# Tuning an antibody against YbcJ, swap by swap

The target is the ribosome-associated protein YbcJ from Desulfofustis, or possibly one domain of it: MEPICKHLRPPHFPTDDQMKEHVVEIGGYPIRLGQFLKHASVVSDGAAAKELIRTHRIEVNGVIETRRGRQLQPGDRVCFDTTCYICR

The starting binder is an antibody Fv with heavy and light variable domains: VH: EVQLVESGGGLVQPGGSLRLSCAASGFTLSNSYMHWVRQAPGKGLEWVAYINTGNGYTYYADSVKGRFTISADTSKNTAYLQMNSLRAEDTAVYYCAREVFDPSRGTSAFAYWGQGTLVTVSS VL: DIQMTQSPSSLSASVGDRVTITCRASQSILNFLAWYQQKPGKAPKLLIYSASTLQSGVPSRFSGSRSGTDFTLTISSLQPEDFATYYCQQTLDRAGFTFGQGTKVEIK

Structure prediction before any mutation:
């Protein structure tokens, strides 16, 4: 007997995730990580930036960063999950 | 079709070592967050470790830190959990799971799980 | 560490009953919450992600909601195949995607 149900397959999350890179133009330095996430539209406000940063979801240059005041420099790579943002 | 198959479980004495494998098919084990989750007999789920296969970053639960090492070999499409200095409290079914992301909501969940492999640590 | 406190630990219910399971996070997790169903001897199965979004293939009698740090899984009319253990999981803090302790739903 077939089937228990063809509806048992889990829904498709994107299975072909690729690391995505975006270059973000910064009007001036220094810029703090929390302000950068807002500037890059990763979050809508500073409270959301604070939560994402303190919960180990943000990497700077491959290393988890938990300080929202981390200063960024040109060339720094900020990643949220599989999406990365390059400071220019 | 995504599948995860764990292997390598068995009986081991305290202080011993085992390496678990999680063979993936239906997707390429690159740019993935892969997790190990364990469940002691009759108990709930306990998160153990993850690896970001895109950059090699790893993180561990405090209960296993320093004793377990998660890794991946993308050429074999397989993740591993090396377990050293095993203790009785490490006895559990070990699952591997793939974290999948919803880009519209920015959230994630474990949409795919293997069937688990049993590790028994006993004298 | 974000702790997830699930309530109740177990419940007994009859087919057709409305079942409600709650999960409280020890701090804000936004909507980064998943619900899983697990039957004996099987791996967990994802039911709901993003607190309230139903996974494809999951019957519409399952629903999730959020009020602050309180999250609820509801089964509107319990079916025989729904007798299982249910777990919530926070998926925000990568220093440990912690699970609630589980809620066993048993036949009355």
């Amino acid at each position: 007997m077939e089937p228990i149900c063809k509806h048992l397959r889990p829904p498709h999350f994107p299975t072909d995730d690729q690391m995505k890179e975006h270059v973000v133009e910064i009007g001036g330095y220094p810029i703090r990580l929390g302000q950068f996430l807002k500037h890059a539209s990763v979050v809508s406000d500073g409270a959301a930036a604070k939560e994402l940063i303190r919960t180990h979801r943000i990497e700077v240059n491959g290393v988890i960063e938990t300080r929202r005041g981390r200063q960024l420099q040109p060339g720094d790579r900020v990643c949220f999950d599989t999406t990365c943002y390059i400071c220019r | 079709e995504v599948q995860l198959v764990e292997s390598g479980g068995g009986l081991v004495q305290p202080g011993g070592s085992l390496r678990l494998s999680c063979a993936a098919s239906g997707f390429t084990l690159s740019n993935s967050y892969m997790h190990w989750v364990r469940q002691a007999p009759g108990k709930g789920l306990e998160w153990v470790a993850y690896i970001n296969t895109g950059n090699g970053y790893t993180y561990y639960a405090d209960s296993v830190k320093g004793r377990f090492t998660i890794s991946a070999d993308t050429s074999k499409n397989t993740a591993y959990l090396q377990m050293n200095s095993l203790r009785a409290e490490d006895t559990a079914v070990y699952y591997c799971a793939r974290e999948v992301f919803d880009p519209s909501r920015g959230t994630s969940a474990f949409a795919y799980w293997g069937q688990g492999t049993l590790v028994t640590v006993s004298s | 560490d974000i702790q997830m406190t699930q309530s109740p630990s177990s419940l007994s219910a009859s087919v057709g009953d409305r079942v409600t399971i709650t999960c409280r996070a020890s701090q804000s997790i936004l909507n980064f919450l998943a619900w899983y169903q697990q039957k004996p001897g099987k791996a967990p199965k994802l039911l709901i992600y993003s607190a309230s979004t139903l996974q494809s293939g999951v019957p519409s009698r399952f629903s999730g909601s959020r009020s602050g740090t309180d999250f609820t899984l509801t089964i509107s009319s319990l079916q025989p195949e729904d007798f299982a253990t249910y777990y919530c999981q926070q998926t925000l803090d990568r220093a440990g995607f912690t699970f609630g302790q589980g809620t066993k739903v048993e036949i009355k």

The site combines loops with the end of a helix. Light CDR-L3 lies along target Thr55, His56 and Arg57, while the heavy loops reach target Phe13, Glu59, Ile64 and Asp81. Binder residues are marked heavy or light and numbered sequentially along each chain, without an antibody numbering scheme.

Every structure and outcome here is a computed prediction, unverified by experiment. Each variant is built on the best design so far and compared with it.

## 1. Is the binder improved by light Leu92 to Gly?

Result: It appears not; predicted binding worsens sharply.

Light Leu92 rests against target Thr55 and hydrogen-bonds through its backbone to target Arg57. With Gly, the model finds no convincing complex. Gly could still make that bond, so the likely costs are lost hydrophobic contact and a floppier CDR-L3.

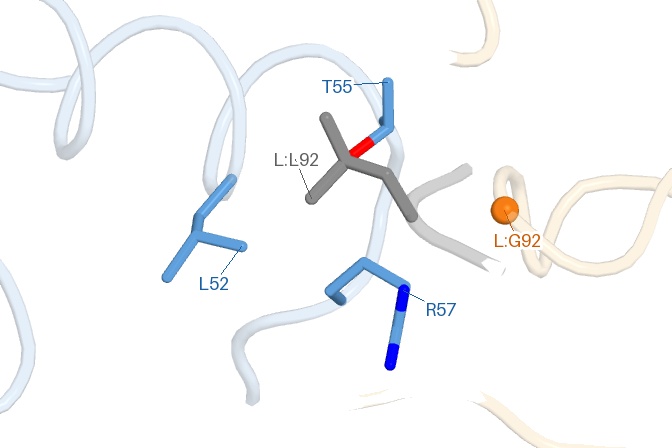
Light Leu92 to Gly near target Leu52, Thr55 and Arg57, with the old side chain gray, the new one orange and target residues blue. Throughout, dashed lines are the polar contacts of just the one model drawn; a bond that most other predictions lack is treated as absent in the text.

## 2. Do heavy Tyr112 to Arg and light Phe32 to Asn, Arg94 to Tyr and Phe97 to Tyr strengthen the binder's hold?

Result: No, modelled binding gets much weaker.

Light Arg94 pairs backbone to backbone with target Thr55, lies against target His56 and Arg57, and forms a salt bridge with target Asp81. Light Phe32 also meets target Arg57, while the other two positions only graze the target. The variant has no reliable placement, and no single swap can be blamed.

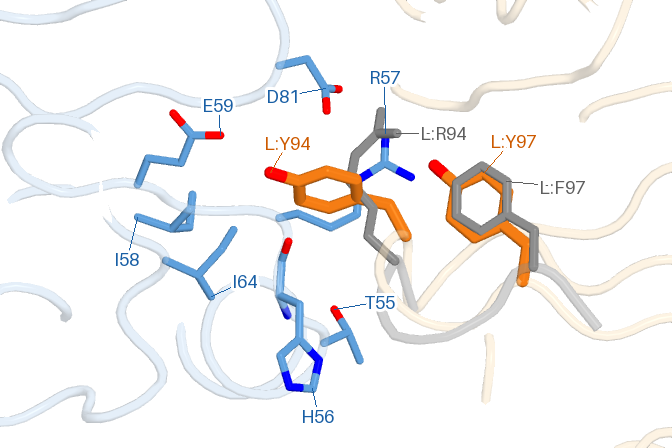
Light Arg94 to Tyr and Phe97 to Tyr, laid onto the earlier pose near target Thr55, His56, Arg57 and Asp81.

## 3. Which way does affinity move with light Ala95 to Arg?

Result: Upward, by a large predicted margin.

Both side chains touch target His56. Elsewhere, light Leu30 gains contact with target Ala48, and light Asp93 loses its hydrogen bond to target His56. The new Arg sits near the similarly charged target Arg54, so its longer reach is a likelier benefit than its charge. This swap is carried forward.

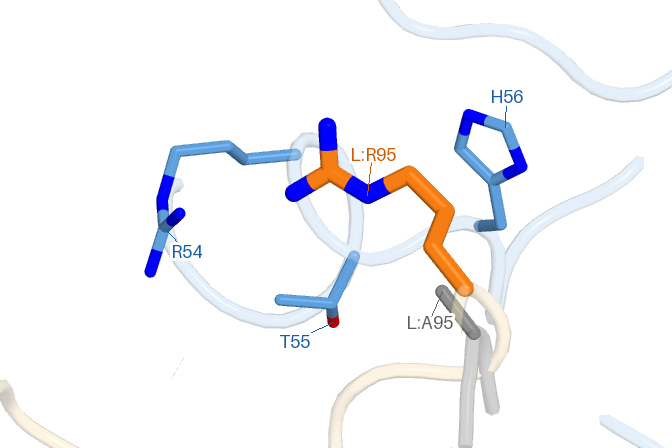
Light Ala95 to Arg beside target Arg54, Thr55 and His56.

## 4. Is heavy Phe27 to Pro deleterious to binding?

Result: No, it is predicted to be neutral.

This CDR-H1 residue skims target Thr15 and Asp16 as Phe, and target Asp17 as Pro. Such slight contact may explain the tolerance, although light Leu30 also loses touch with target Ala48. Phe stays.

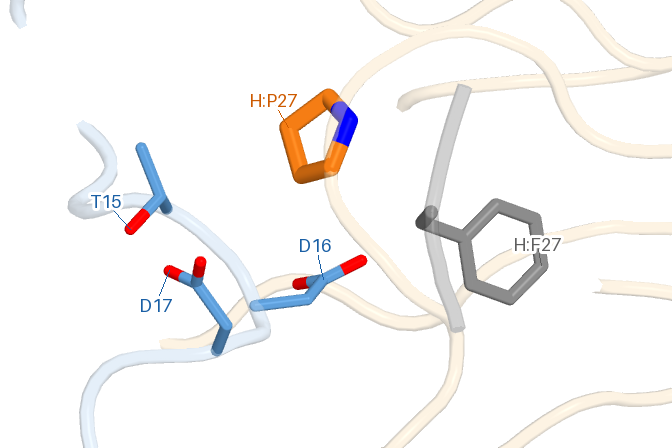
Heavy Phe27 to Pro near target Thr15, Asp16 and Asp17.

## 5. Weaker or stronger: the binder with heavy Gly106 to Phe and light Phe97 to Ile?

Result: Much weaker, in the model.

Heavy Gly106 hardly reaches target Phe80, whereas Phe covers a hydrophobic patch of target Val42, Val43, Leu52 and Phe80. Heavy Ala109 and Tyr112 also pick up target Phe13, while light position 97 loses its faint contact with target Arg57.

These mostly added contacts do not explain the decline. The new ring may crowd the patch, or light Phe97 may support the antibody's loops.

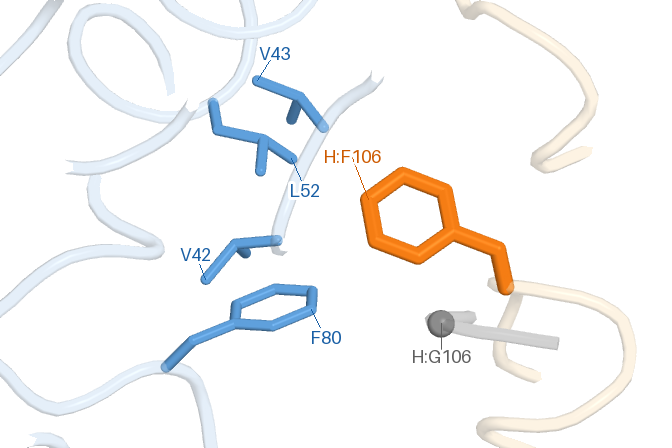
Heavy Gly106 to Phe among target Val42, Val43, Leu52 and Phe80.

## 6. Is the binder improved by heavy Arg98 to His and light Gln55 to Tyr, Ser56 to Val and Arg94 to Ser?

Result: It appears not; computed binding is far worse.

Heavy Arg98 hydrogen-bonds to the backbone of target Thr15 and forms a salt bridge with target Asp17. Light Arg94 pairs with target Asp81, while light Gln55 and Ser56 have little or no contact. His and Ser are poorly suited to replace those charge pairs, which may be why no dependable complex emerges, though neither swap is isolated.

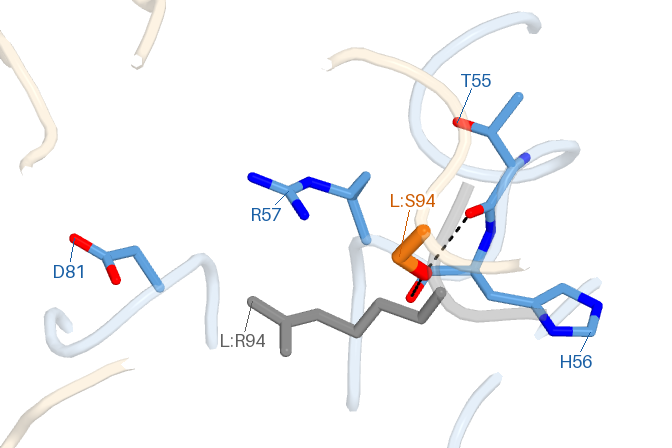
Light Arg94 to Ser near target Thr55, His56, Arg57 and Asp81.

## 7. Does light Asp93 to Ser strengthen the binder's hold?

Result: No, predicted binding gets weaker.

Both residues touch target Thr55, but the binder shifts and light Arg95 moves away from target Arg54. Perhaps the negative Asp helps this arginine-rich loop sit against a positive surface.

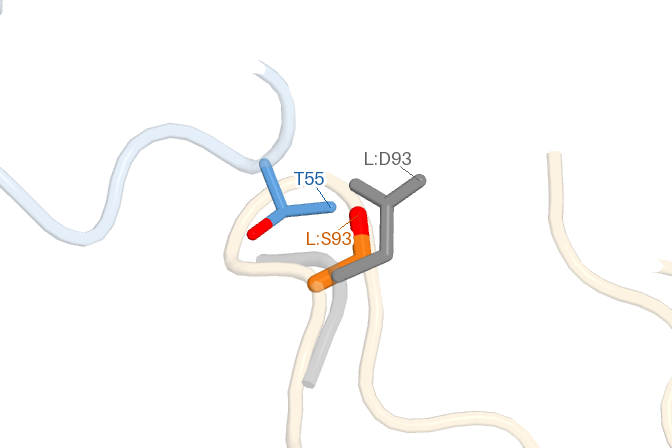
Light Asp93 to Ser beside target Thr55.

## 8. Which way does affinity move with heavy Pro103 to Gly and light Phe32 to Tyr?

Result: Nowhere much; the prediction stays put.

Light Tyr32 keeps the ring's contacts with target Leu52 and Arg57, and heavy position 103 gives up only a glancing touch on target Thr83. Heavy Phe101 gains target Thr82 and light Leu92 settles against target Arg57, without net benefit. Neither swap is kept.

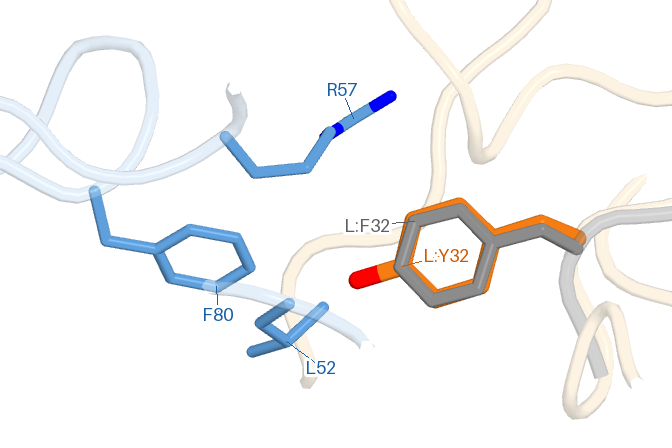
Light Phe32 to Tyr near target Leu52, Arg57 and Phe80.

## 9. Is light Asp93 to Ser, together with light Arg95 to Leu, deleterious?

Result: No, the pair is neutral in the model.

Light Ser93 still touches target Thr55, and light Leu95 keeps target His56 without placing a charge near target Arg54. Since Ser93 alone is harmful, Leu95 appears to compensate. This fits the idea that position 95 needs bulk, and that Asp93 matters most when an Arg sits there. The pair is not adopted.

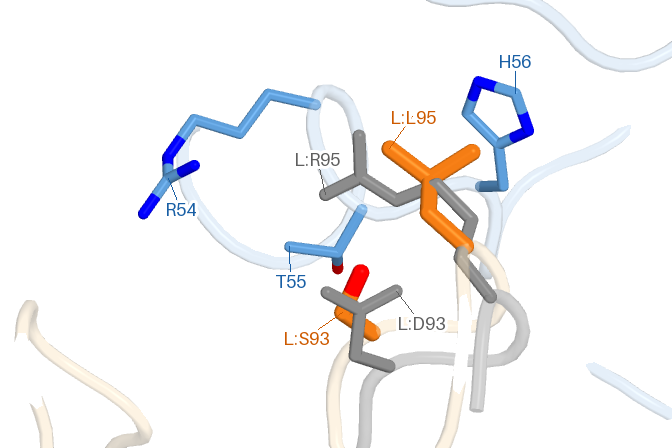
Light Arg95 to Leu and Asp93 to Ser beside target Arg54, Thr55 and His56.

## 10. Weaker or stronger: the binder with light Phe32 to Arg?

Result: Predicted to be far weaker.

The Phe ring lies against target Leu52 and Arg57. With Arg, the model cannot place the binder with any certainty. Putting a positive charge between a hydrophobic residue and another arginine probably explains why Arg fares so differently from Tyr.

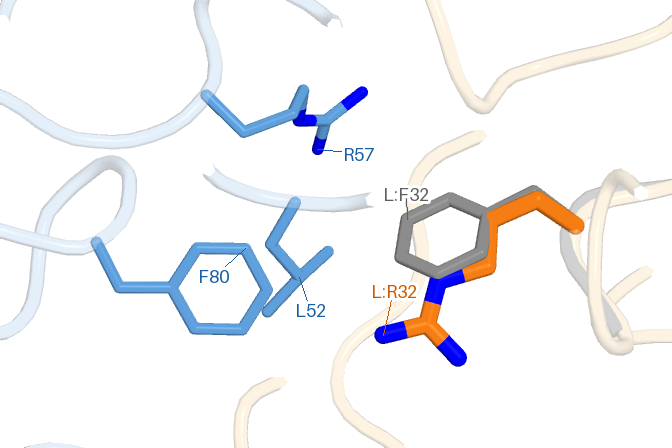
Light Phe32 to Arg, laid onto the earlier pose near target Leu52, Arg57 and Phe80.

## 11. Is the binder improved by heavy Tyr57 to Glu and light Leu30 to Thr?

Result: It appears not; modelled binding drops steeply.

Heavy Tyr57 leans on target Ile64 and hydrogen-bonds to its backbone. Light Leu30 meets target Ala48 and Glu51 on the helix. Both swaps remove hydrophobic surface, and Glu could repel target Glu59. Either might account for the lack of a credible complex.

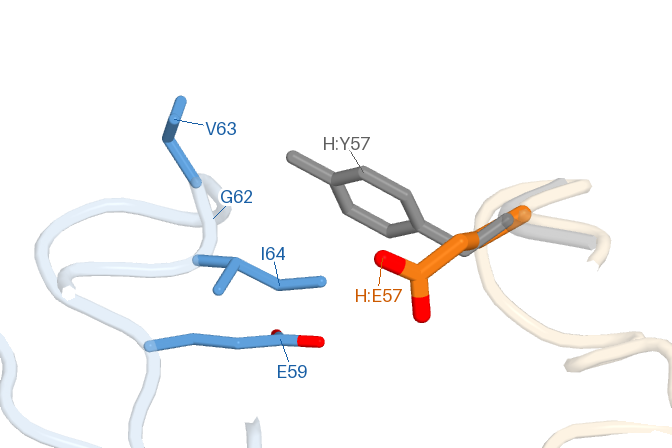
Heavy Tyr57 to Glu, laid onto the earlier pose near target Glu59 and Ile64.

## 12. Do heavy Gly26 to Asn and light Leu30 to Asn strengthen the binder's hold?

Result: No, expected binding gets much weaker.

Heavy Gly26 has no lasting target contact, while light Leu30 rests on target Ala48 and Glu51. Again the placement becomes uncertain. A polar residue at light 30 is the common thread with variant 11, but losing Gly could also strain CDR-H1.

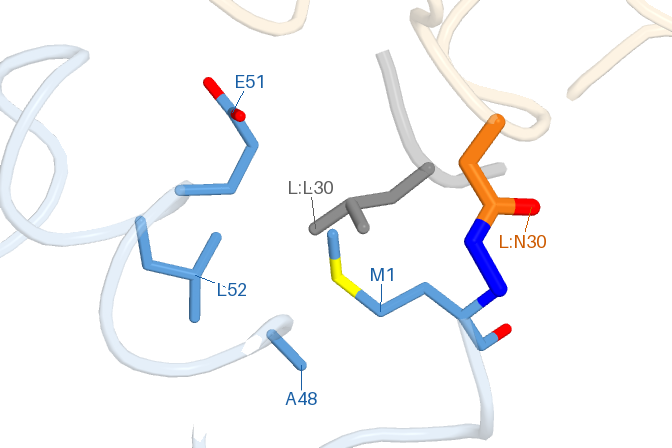
Light Leu30 to Asn near target Ala48, Glu51 and Leu52.

## 13. Which way does affinity move with heavy Thr28 to Ser and heavy Gly106 to Val?

Result: Upward, according to the model.

Heavy position 28 makes no steady contact as either residue. Heavy Val106 reaches target Leu52 and Phe80, where Gly only brushed the latter, and heavy Phe101 gains target Thr82. A compact hydrophobic group may fit better here than the Phe of variant 5, although each comes with a second swap. Both changes are carried forward.

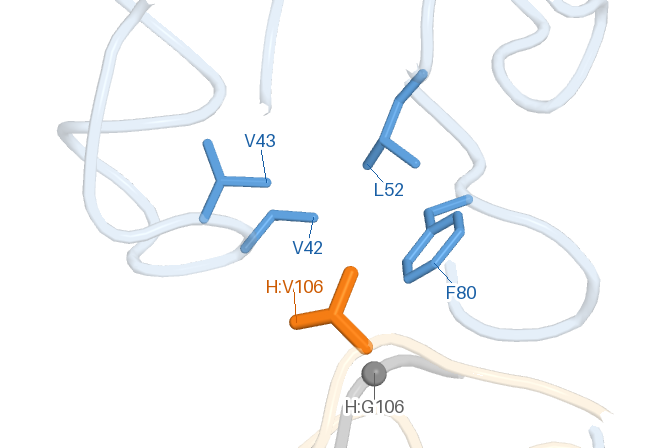
Heavy Gly106 to Val near target Val42, Val43, Leu52 and Phe80.

## 14. Are heavy Glu99 to Asp and Val106 to Gly, with light Arg95 to Leu and Phe97 to Val, deleterious?

Result: Yes, the model finds them highly deleterious.

Heavy Glu99 forms a salt bridge with target Arg57, which the shorter Asp may not reach. Heavy Val106 covers target Leu52 and Phe80, light Arg95 touches target His56, and light Phe97 grazes target Arg57. No trustworthy complex remains. Leu95 is tolerated in variant 9, so suspicion leans toward the other swaps.

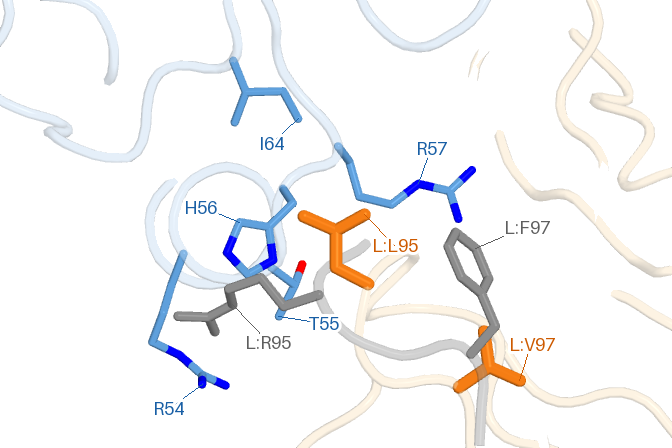
Light Arg95 to Leu and Phe97 to Val near target Arg54, His56 and Arg57.

## 15. Weaker or stronger: the binder with heavy Asn31 to Ser, Tyr33 to Lys and Ser104 to Asp, plus light Tyr49 to Ile?

Result: Stronger, as predicted by the model.

Heavy position 33 trades ring contacts with target Asp81 and Thr82 for a salt bridge to that Asp. Light position 49, in the framework, moves from target His12 and Phe13 to Pro11. Heavy Ser31 leaves target Met19 and skims Asp17, while heavy Asp104 just reaches target Arg9.

Hydrogen bonds appear from heavy Ser28, Tyr57 and Tyr59 to target Asp16, Ile64 and His56, respectively. Meanwhile, heavy Glu99 loses its bridge to target Arg57, and heavy Phe101 and Asp102 lose target Thr82 and Phe13. The new charge pair is a plausible contributor, but the credit belongs to the set, which is carried forward.

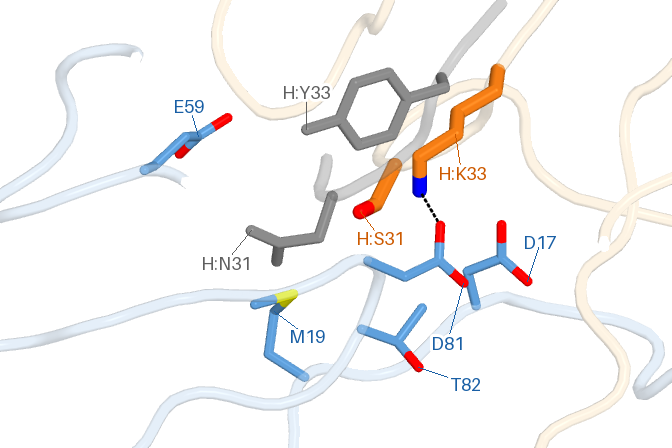
Heavy Tyr33 to Lys and Asn31 to Ser near target Asp17, Met19, Asp81 and Thr82.

## 16. Is the binder improved by light Arg94 to Trp?

Result: It appears not; predicted binding worsens greatly.

Light Arg94 no longer bridges to target Asp81, but still pairs with the backbone of target Thr55 and lies along target His56 and Arg57. Trp removes a like charge near that Arg, yet leaves the binding mode unresolved. Its broad ring may not fit where a slender side chain does.

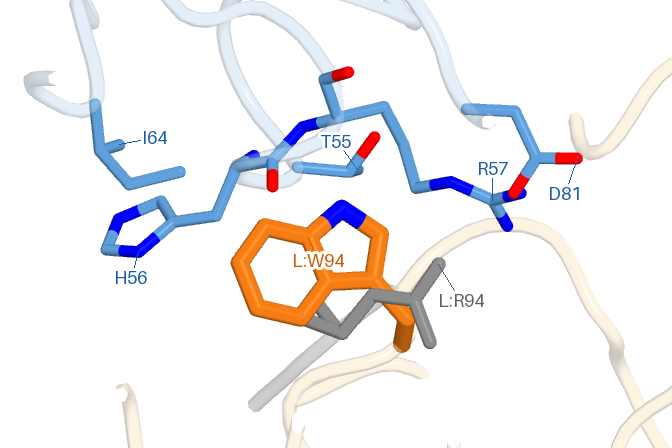
Light Arg94 to Trp, laid onto the earlier pose near target Thr55, His56 and Arg57.

## 17. Does light Leu92 to Arg strengthen the binder's hold?

Result: No, computed binding gets far weaker.

Light Leu92 still touches target Thr55 and bonds through its backbone to target Arg57. Arg, like Gly, yields no convincing complex. With both a tiny and a long, charged replacement disfavored, the position seems to need a medium hydrophobic side chain.

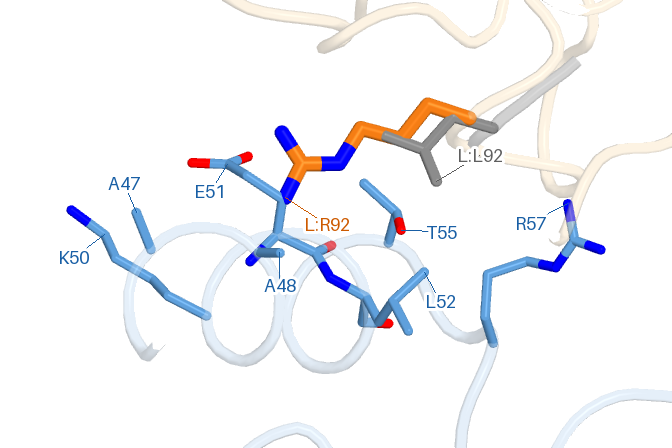
Light Leu92 to Arg, laid onto the earlier pose near target Glu51, Leu52, Thr55 and Arg57.

## 18. Which way does affinity move with heavy Phe27 to Leu, Tyr57 to Glu and Val106 to Gly, plus light Arg94 to Lys?

Result: Downward, by a large predicted margin.

Heavy Leu27 keeps target Thr15, and light Lys94 keeps its contacts from target Thr55 to Arg57. Heavy Glu57 still touches target Ile64, but loses the hydrogen bond and sits near the negative target Glu59. Heavy Gly106 nearly lets go of target Phe80, which light Phe32 now meets.

Heavy Arg98, light Leu92 and light Arg95 also lose hydrogen bonds to target Thr15, Arg57 and Arg54, respectively. Repulsion and lost packing may both contribute, but the swaps cannot be separated.

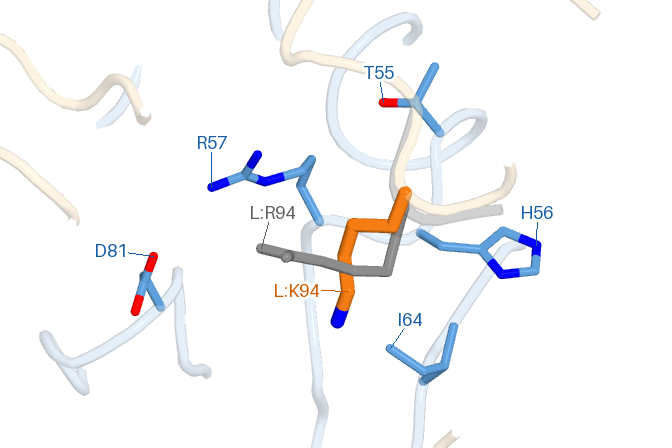
Light Arg94 to Lys near target Thr55, His56, Arg57 and Asp81.

## The best design

Variant 15 is the best overall, with a confidently modelled interface and far better predicted binding than the start. It carries heavy Ser28, Ser31, Lys33, Asp104 and Val106, and light Ile49 and Arg95.

Its sequence is: VH: EVQLVESGGGLVQPGGSLRLSCAASGFSLSSSKMHWVRQAPGKGLEWVAYINTGNGYTYYADSVKGRFTISADTSKNTAYLQMNSLRAEDTAVYYCAREVFDPDRVTSAFAYWGQGTLVTVSS VL: DIQMTQSPSSLSASVGDRVTITCRASQSILNFLAWYQQKPGKAPKLLIISASTLQSGVPSRFSGSRSGTDFTLTISSLQPEDFATYYCQQTLDRRGFTFGQGTKVEIK

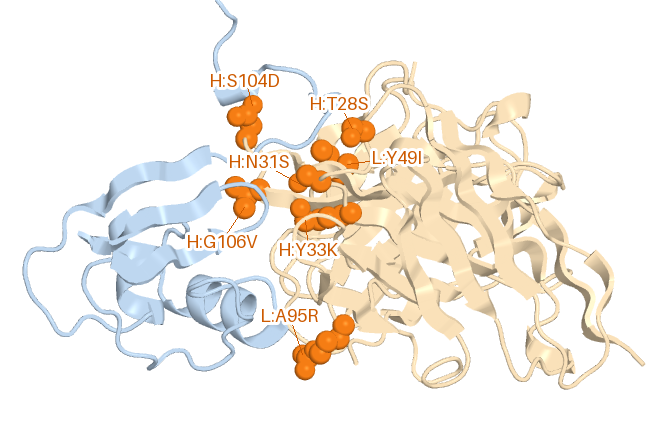
The final complex, with the target pale blue, the binder pale orange and side chains that differ from the start as orange spheres.

## What this target wants

The predictions favor a CDR-L3 held closely along target Thr55 to Arg57. That means hydrophobic Leu at light 92, slender Arg at light 94, and something larger than Ala at light 95, with Asp at light 93 when 95 is Arg. Beside the target helix, they favor an aromatic ring at light 32 and probably Leu at light 30.

The heavy-chain evidence comes from combined swaps and is less certain. It points to a compact hydrophobic residue at 106 for target Phe80, Tyr at 57 for target Ile64, and positive side chains at 33 and 98 for target Asp81 and Asp17.

The predictions argue against Arg at light 32 or 92, Gly at light 92, Trp at light 94 and, more tentatively, an acid at heavy 57 or Phe at heavy 106. Fit appears to matter more than simply adding contact.